The site on small ribosomal subunit protein eS24, an archaeal protein, mixes greasy and charged surface at close quarters. Isoleucines and aromatic rings on its strands and helices lie among lysines, arginines and glutamates, so a binder must cover the hydrophobic parts without stranding the charges beside them.

Target sequence: MTIVIIERKENKLLKRKELKATVKDQTTTPSRVSIIQALAKSEKAKPECIIIKSISTLYGSRAATIELFIYDSAESLQRIESIHKKSKKHAPEEKKKEGAE

Starting nanobody (VHH): QVQLQESGGGLVQAGGSLRLSCAASGSISEIDIMGWYRQAPGKQRELLASIFLVGTTRYADSVKDRFTISRDNAKNTVYLQINSLKPEDTAVYYCNSLYLNSDGRFESYWGQGTQVTVSS

Structure prediction before any mutation:
Amino acid sequence: MTIVIIERKENKLLKRKELKATVKDQTTTPSRVSIIQALAKSEKAKPECIIIKSISTLYGSRAATIELFIYDSAESLQRIESIHKKSKKHAPEEKKKEGAE
Amino acid sequence: QVQLQESGGGLVQAGGSLRLSCAASGSISEIDIMGWYRQAPGKQRELLASIFLVGTTRYADSVKDRFTISRDNAKNTVYLQINSLKPEDTAVYYCNSLYLNSDGRFESYWGQGTQVTVSS
């Protein structure tokens, strides 16, 4: 599998590199796992720090475009990605709070 | 929109074992990271184990040799085998999932928790 990086950007706020890559002349559709393992080797990164955002293929194309992130560490990935904006797994509080005053 | 349901908790004697299960409402093969946490009364929630899409696992040092995380994609279930249990392991155990949405941000979902009580 040959992966060519076509764009690189660092996101210091999210502690990740943001990459766009292509895979050409594919004889089989690559899995997310196989892409991650190949990128881990070529980018010298831990596989758990690589997250595939999207894999796009054009109809009839022999190439795929991959958007992906490489995080500085698994800890930073789990900490930085905001649980917050979903901390609402606690459900919207509207009804429960009306007596809190 | 992943919903998670934990099961497998209960009362067990010190030295015993339990297998906790976390059933997901959608395919877990699309979830980037699943994890198990616990929270004892009066303590902060702590991360115990994580399993990544590529199959890599990571553990907190406190449970490294006693706990094992695994998954079964066909059943959309993640497991935590918890062995050699001690009274200090008494807590509510939570399953968590993280996946990357189309905006490039992770969404995090939690189960309701399952109680584990270890008696001496």
């Amino acid at each position: 599998m040959t992966i060519v990086i076509i764009e690189r950007k660092e996101n210091k706020l999210l502690k990740r590199k943001e990459l766009k890559a292509t895979v050409k002349d594919q004889t089989t559709t690559p899995s997310r796992v196989s892409i991650i393992q190949a990128l881990a080797k070529s980018e010298k990164a831990k596989p758990e720090c690589i997250i595939i955002k999207s894999i796009s293929t054009l109809y009839g194309s022999r190439a795929a475009t991959i958007e992906l992130f490489i995080y500085d560490s698994a800890e930073s990935l789990q900490r930085i990605e905001s649980i917050h904006k979903k901390s609402k797994k606690h459900a919207p509080e509207e009804k429960k709070k009306e007596g809190a005053e | 929109q992943v919903q998670l349901q934990e099961s497998g908790g209960g009362l067990v004697q010190a030295g015993g074992s339990l297998r906790l299960s976390c059933a997901a409402s959608g395919s877990i093969s699309e979830i980037d990271i699943m994890g198990w946490y616990r929270q004892a009364p009066g303590k902060q929630r702590e991360l115990l184990a994580s399993i990544f899409l590529v199959g890599t696992t990571r553990y907190a040092d406190s449970v490294k040799d006693r706990f094992t995380i695994s998954r079964d994609n066909a059943k959309n279930t993640v497991y935590l085998q918890i062995n050699s249990l001690k009274p200090e392991d008494t807590a509510v155990y939570y399953c968590n999932s993280l996946y990357l949405n189309s905006d490039g941000r992770f969404e995090s979902y939690w189960g309701q928790g399952t109680q584990v009580t270890v008696s001496s």

Numbering is sequential along each chain, with no antibody scheme applied. All structures and binding effects here come from computation, and none is an experimental finding. Each trial is compared with the parent, the best design up to that point.

At the start, the nanobody's CDR3 lies against the target's strands around Ile51 and the helix bearing Leu77. CDR2 reaches the target's helical residues Val33, Glu48 and Gln78, and CDR1 touches Ile51, Leu77 and Gln78.

## Trial 1: position 108

Ser108Phe, in CDR3, is predicted to be deleterious. The serine has no steady contact, whereas the ring rests against the target's Ser82 and Lys85. The pose shifts, however: binder Asp32 trades packing on target Ile51 for a salt bridge to Arg32, and binder Arg58 loses its bridge to Glu75. The new contacts apparently do not repay the disturbance.

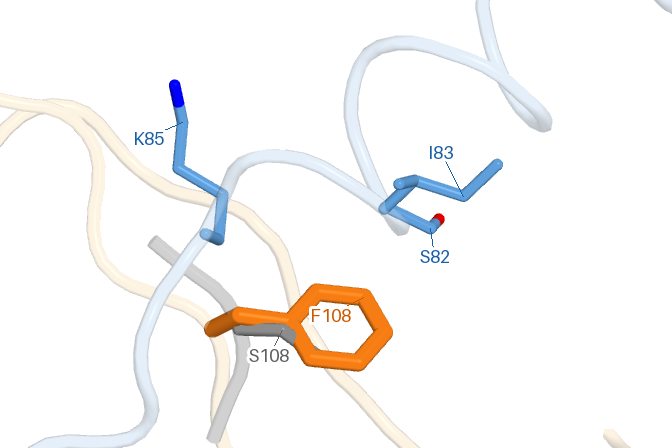
Ser108Phe near target Ser82 and Lys85, with the old side chain gray, the new one orange and target residues blue. In every panel, a dashed line is a polar contact in that particular model; some don't hold up in repeat predictions, and the text doesn't count them.

## Trial 2: positions 100 and 104

With Leu100Asp + Gly104Glu, both in CDR3, computed binding goes down sharply, and no reliable pose emerges. In the parent, Leu100 covers target Ile51, Lys53 and Phe69, while Gly104 only grazes the target. Burying a carboxylate on that largely hydrophobic patch is probably costly, though either mutation could be responsible.

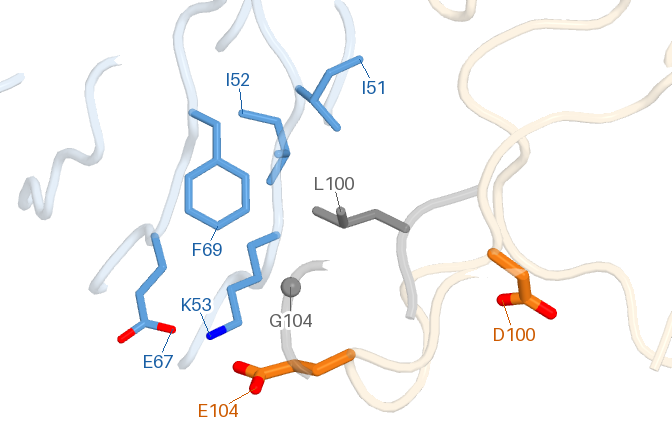
Leu100Asp + Gly104Glu laid onto the parent's pose, near target Ile51, Lys53 and Phe69.

## Trial 3: position 107

Glu107Gln is predicted to be neutral, and the parent stays. Neither side chain at this CDR3 position holds a steady contact with the target, so although the pose moves, removing the charge seems to matter little.

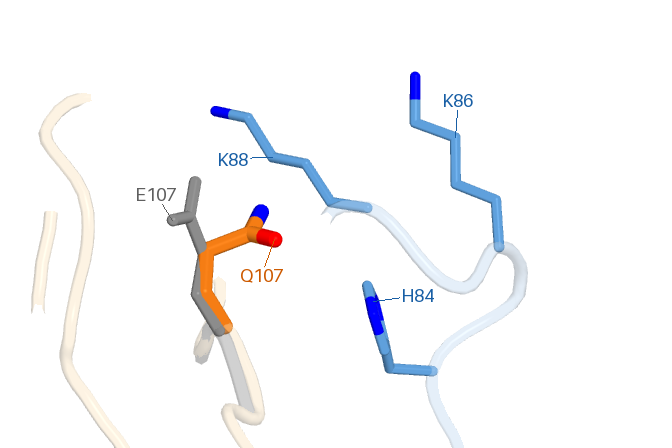
Glu107Gln with target His84, Lys86 and Lys88.

## Trial 4: positions 50 and 100

Ser50Glu + Leu100Tyr is computed to be strongly unfavorable. Ser50, in CDR2, normally donates or accepts a hydrogen bond with target Gln78, and Leu100 sits on the strand patch. Both replacements are bulkier and may not fit, but with no dependable pose their effects cannot be separated.

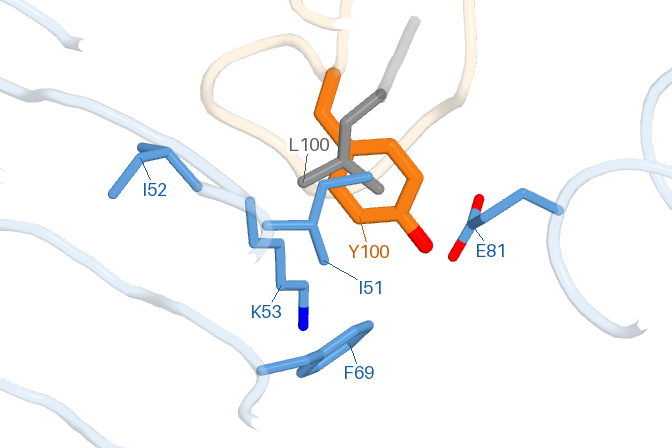
Leu100Tyr with target Ile51, Lys53 and Phe69.

## Trial 5: positions 53 and 58

The CDR2 pair Leu53Trp + Arg58Tyr is expected to reduce affinity greatly. Leu53 leans on target Arg32, but the tryptophan finds no steady partner. Tyr58 still touches target Ala74 and hydrogen-bonds to Glu75, yet cannot reproduce the arginine's salt bridges to Glu48 and Glu75. In the shifted pose, binder Asp32 and Leu100 also leave target Ile51, so both charge pairing and packing plausibly suffer.

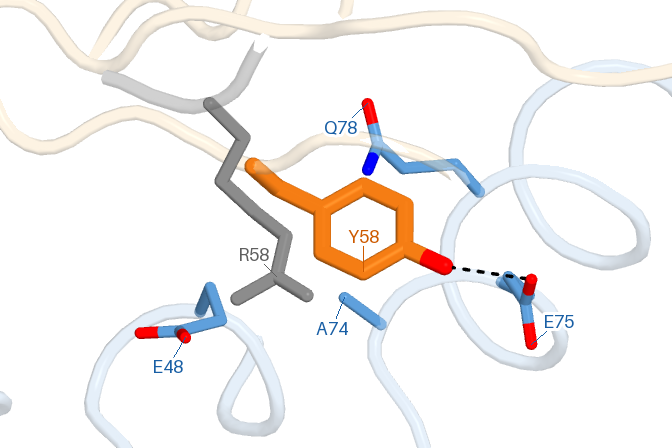
Arg58Tyr with target Glu48, Ala74 and Glu75.

## Trial 6: positions 50 and 52

Computed binding falls steeply with Ser50Ala + Phe52Leu, and the complex cannot be placed with confidence. Alanine lacks the hydroxyl that bonds to target Gln78, and leucine lacks the flat ring that Phe52, also in CDR2, lays against target Glu48 and Ala74. Either loss might account for the result.

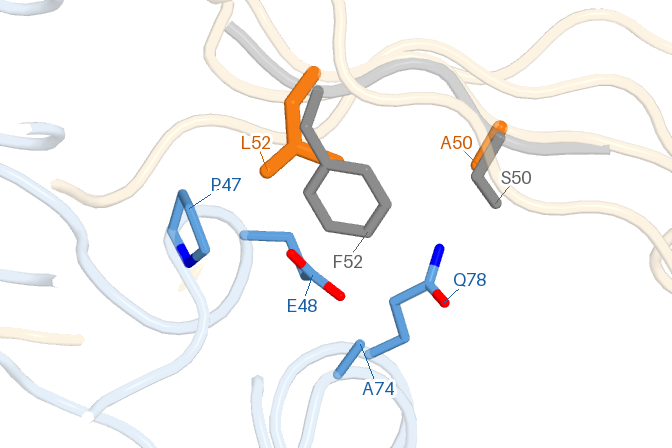
Ser50Ala + Phe52Leu laid onto the parent's pose, near target Glu48, Ala74 and Gln78.

## Trial 7: positions 52 and 56

Phe52Asn + Thr56Arg is predicted to be highly deleterious. Both original CDR2 residues pack against target Glu48. An arginine could in principle pair with that acid, but no credible pose forms. This is another pair that removes the Phe52 ring, which suggests, without proving, that the ring matters.

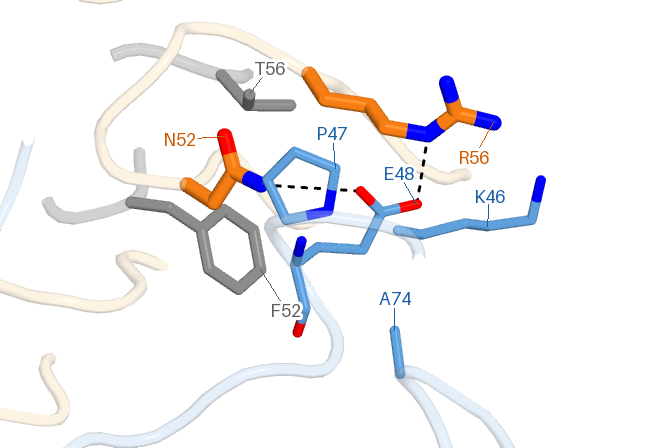
Phe52Asn + Thr56Arg with target Lys46, Glu48 and Ala74.

## Trial 8: position 106

Phe106Tyr, in CDR3, is computed to be unfavorable. The phenylalanine nestles among target Ile51, Tyr71, Leu77 and Glu81, between strands and helix. Tyrosine instead lies along target Ile51 to Lys53 and hydrogen-bonds to the Ile52 backbone, while binder Leu100 loses Ile51 and Lys53. The hydroxyl seems to find a partner at the expense of hydrophobic packing.

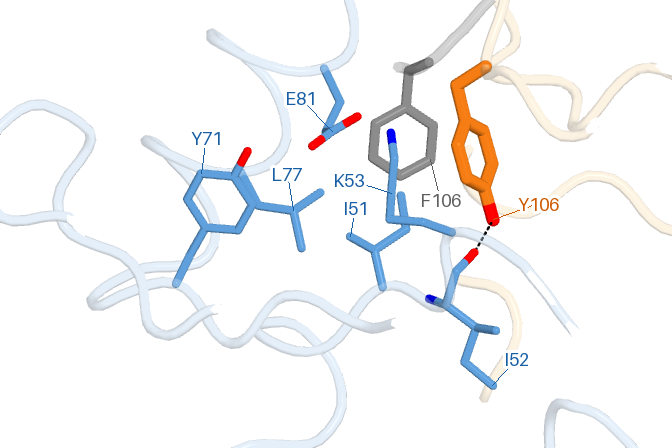
Phe106Tyr with target Ile51, Ile52, Tyr71 and Leu77.

## Trial 9: positions 50 and 100

Ser50Thr + Leu100Ile is expected to enhance affinity, and this variant becomes the parent. Threonine keeps the hydrogen bond to target Gln78. Isoleucine stays on target Ile51 and Phe69 but releases Lys53, which now forms a backbone hydrogen bond with binder Ser102. Binder Arg58 also moves away from the like charge of target Lys46. These conservative swaps may allow a better seating, though neither can be credited alone.

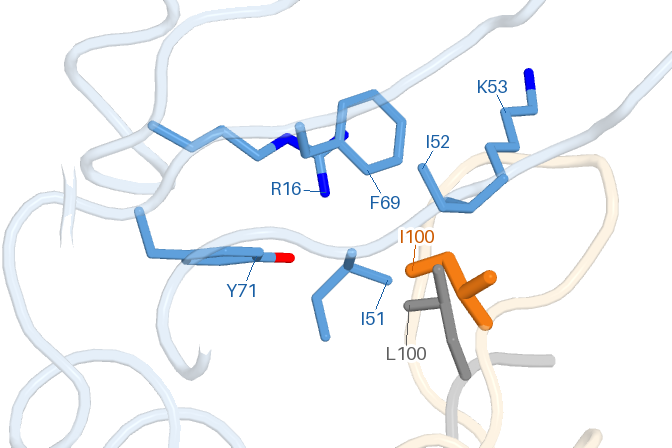
Leu100Ile with target Ile51, Lys53 and Phe69.

## Trial 10: position 99

Computed binding goes up with Tyr99Glu, which is carried forward. Neither residue at this CDR3 position touches the target steadily, so the contacts do not explain the gain. The pose shifts, and an indirect effect on the loop is possible.

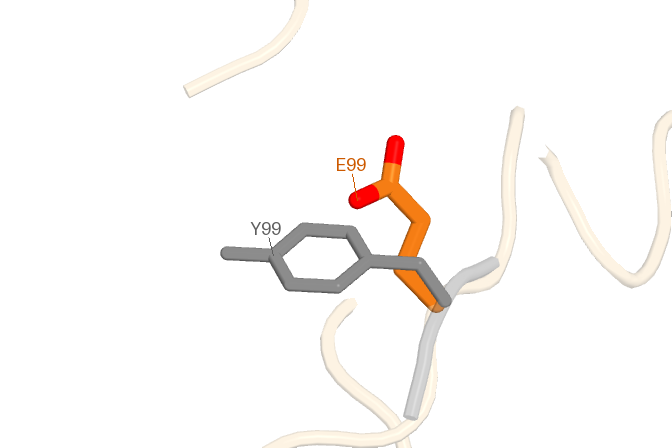
Tyr99Glu, with the old binder laid onto the new pose and no target residue close enough to draw.

## Trial 11: positions 53 and 54

Leu53Asp + Val54Pro is computed to be very unfavorable, leaving no trustworthy pose. In the parent, these CDR2 residues cover a helical patch, Leu53 on target Arg32 and Val33, and Val54 on Ile36 and Pro47. Aspartate gives up hydrophobic surface and proline constrains the backbone, and either could unseat the loop.

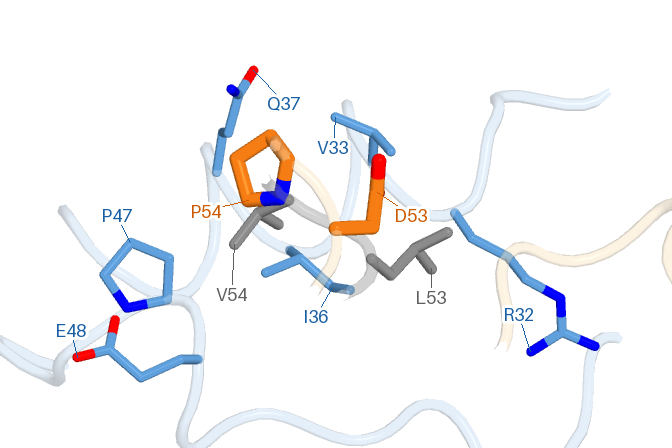
Leu53Asp + Val54Pro laid onto the parent's pose, near target Arg32, Val33, Ile36 and Pro47.

## Trial 12: position 104

Gly104Arg is expected to reduce affinity substantially. In this parent, the glycine makes a backbone hydrogen bond with target Arg16. The arginine loses it and merely brushes target Lys53, Ser54 and Ile55, while the bond between binder Ser102 and Lys53 also breaks. A long side chain probably disturbs the loop's close approach to the strands.

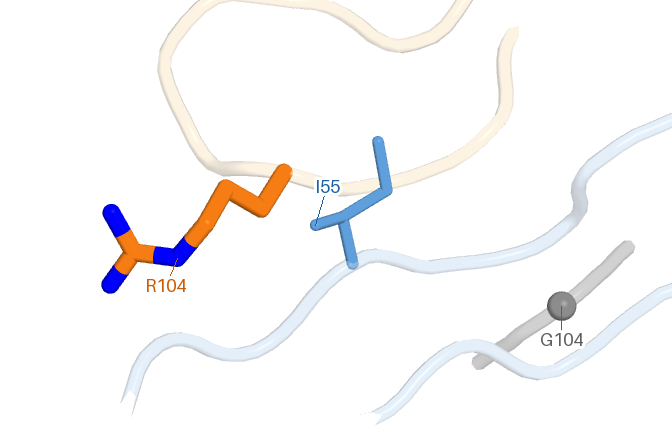
Gly104Arg near target Ile55, with the old binder laid onto the new pose.

## Trial 13: position 104

For Gly104Tyr, computed binding goes down by a wide margin. The backbone bond to target Arg16 survives and the ring adds packing on Lys53 and Phe69, so the contacts offer no clear cause. The loop may need glycine's small size or backbone freedom.

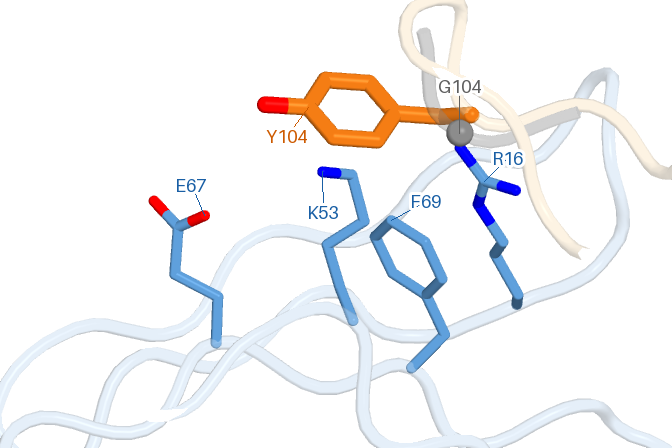
Gly104Tyr with target Arg16, Lys53 and Phe69.

## Trial 14: positions 104 and 106

Gly104Arg + Phe106Trp is predicted to be deleterious, though less so than Gly104Arg alone. Arg104 now bridges to target Glu18, but sits near the like charge of Arg16 without the backbone bond. Trp106 keeps target Ile51, Tyr71 and Leu77, reaches Ile80 and His84, and hydrogen-bonds to Tyr71. The indole thus appears to offset part of the arginine's cost, although its value beside glycine is untested.

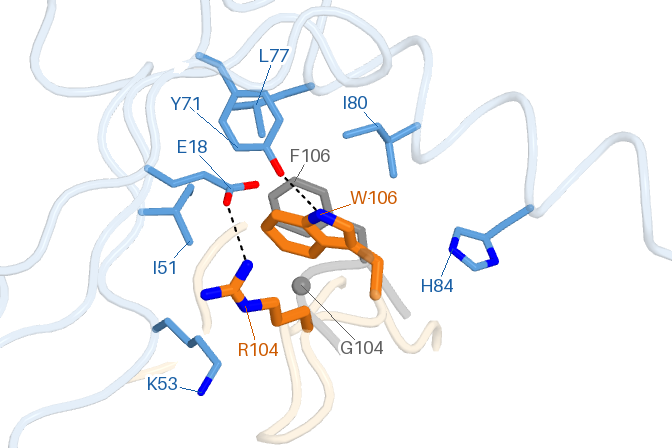
Gly104Arg + Phe106Trp with target Glu18, Ile51, Tyr71 and His84.

## Trial 15: positions 58 and 109

A large drop in computed binding follows Arg58Lys + Tyr109Pro, and the pose becomes uncertain. In the parent, Arg58 rests on target Ala74 and pairs with Glu75. Lysine keeps the charge but not the guanidinium geometry. Tyr109 has no steady target contact, yet proline could distort the base of CDR3, so the cause is unresolved.

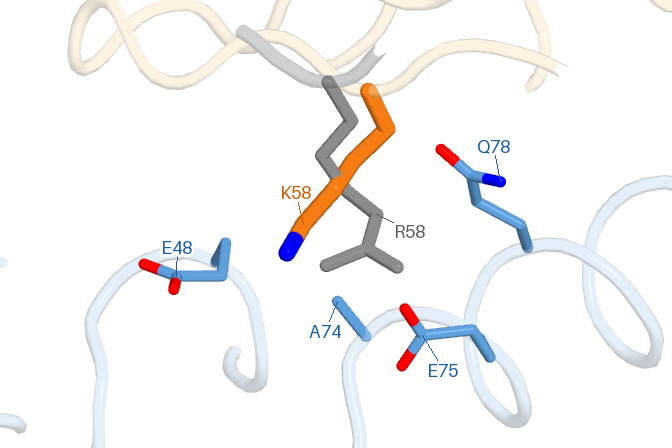
Arg58Lys with target Glu48, Ala74 and Glu75.

## Trial 16: position 106

Phe106Tyr, now on the newer parent, is computed to be strongly unfavorable. This time the ring keeps target Ile51, Tyr71 and Leu77, and adds Ile80 and a backbone hydrogen bond with His84. The shifted pose brings binder Arg58 back near target Lys46, but the contacts hardly explain so large a loss. As before, the hydroxyl may be hard to accommodate.

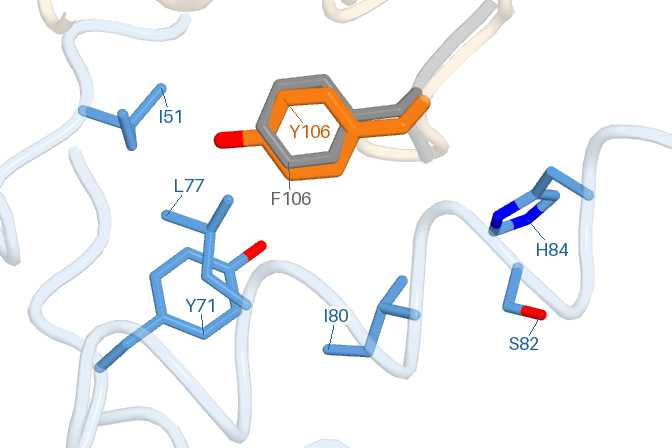
Phe106Tyr with target Ile51, Tyr71, Leu77 and His84.

## Trial 17: positions 50 and 107

Thr50Ser + Glu107Asp is predicted to be beneficial and gives the new parent. The restored serine still bonds to target Gln78, and Asp107 just reaches Lys88. As the pose adjusts, binder Val54 gains packing on target Val33, Leu98 on Glu81, and Arg105 on Leu14. The gain may lie in this broader fit, and cannot be assigned to either mutation.

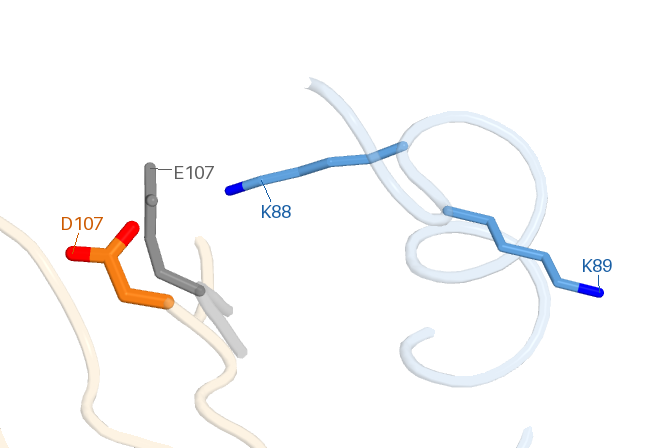
Glu107Asp with target Lys88 and Lys89.

## Trial 18: position 50

Ser50Arg is expected to reduce affinity. The hydrogen bond to target Gln78 gives way to glancing contact with Gln78 and Glu81, and binder Arg105 leaves target Leu14. A short hydroxyl side chain seems better matched to this spot.

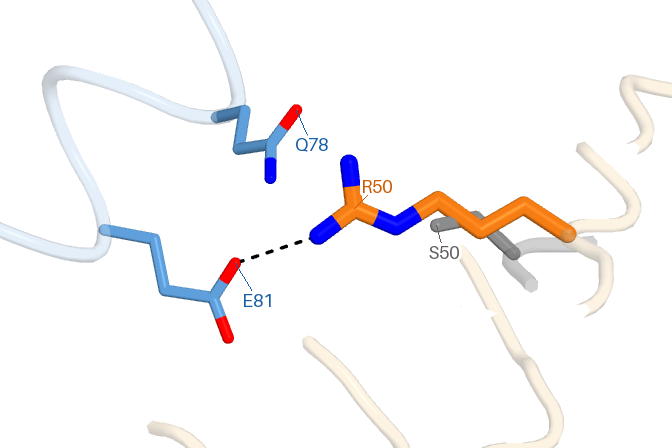
Ser50Arg with target Gln78 and Glu81.

## The resulting design

The best design is that of trial 17, which carries Tyr99Glu + Leu100Ile + Glu107Asp, with position 50 back to serine. Its interface is confidently modelled, and its predicted binding is far better than that of the start.

Final sequence: QVQLQESGGGLVQAGGSLRLSCAASGSISEIDIMGWYRQAPGKQRELLASIFLVGTTRYADSVKDRFTISRDNAKNTVYLQINSLKPEDTAVYYCNSLEINSDGRFDSYWGQGTQVTVSS

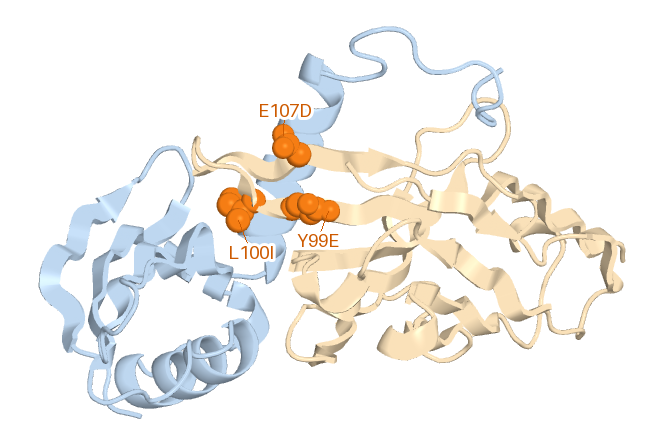
The whole final complex, with the target pale blue, the binder pale orange and side chains that differ from the start as orange spheres.

## What this target wants

The predictions favor hydrophobic cover for the target's strands. That means a branched aliphatic residue at binder position 100, against Ile51 and Phe69, and a ring without a hydroxyl at 106, among Ile51, Tyr71 and Leu77. Between them, glycine is preferred at 104, where the backbone meets target Arg16, while binder Ser102 makes a backbone bond with target Lys53.

On the helical side, they favor serine or threonine at binder position 50, bonding to target Gln78. The rest of CDR2 is best kept, although it was changed only in pairs: Phe52 against target Glu48, Leu53 and Val54 over the Arg32 to Ile36 surface, and Arg58 paired with the acidic Glu48 or Glu75. Acids suit binder positions 99 and 107, which have little direct contact.

The modelled results argue against bulk at binder position 104, tyrosine at 106, phenylalanine at 108 and long charged residues at 50. More tentatively, they discourage acids on the hydrophobic patches and new prolines in the loops. Added contacts alone are a poor guide here, since several larger side chains make them while computed binding falls.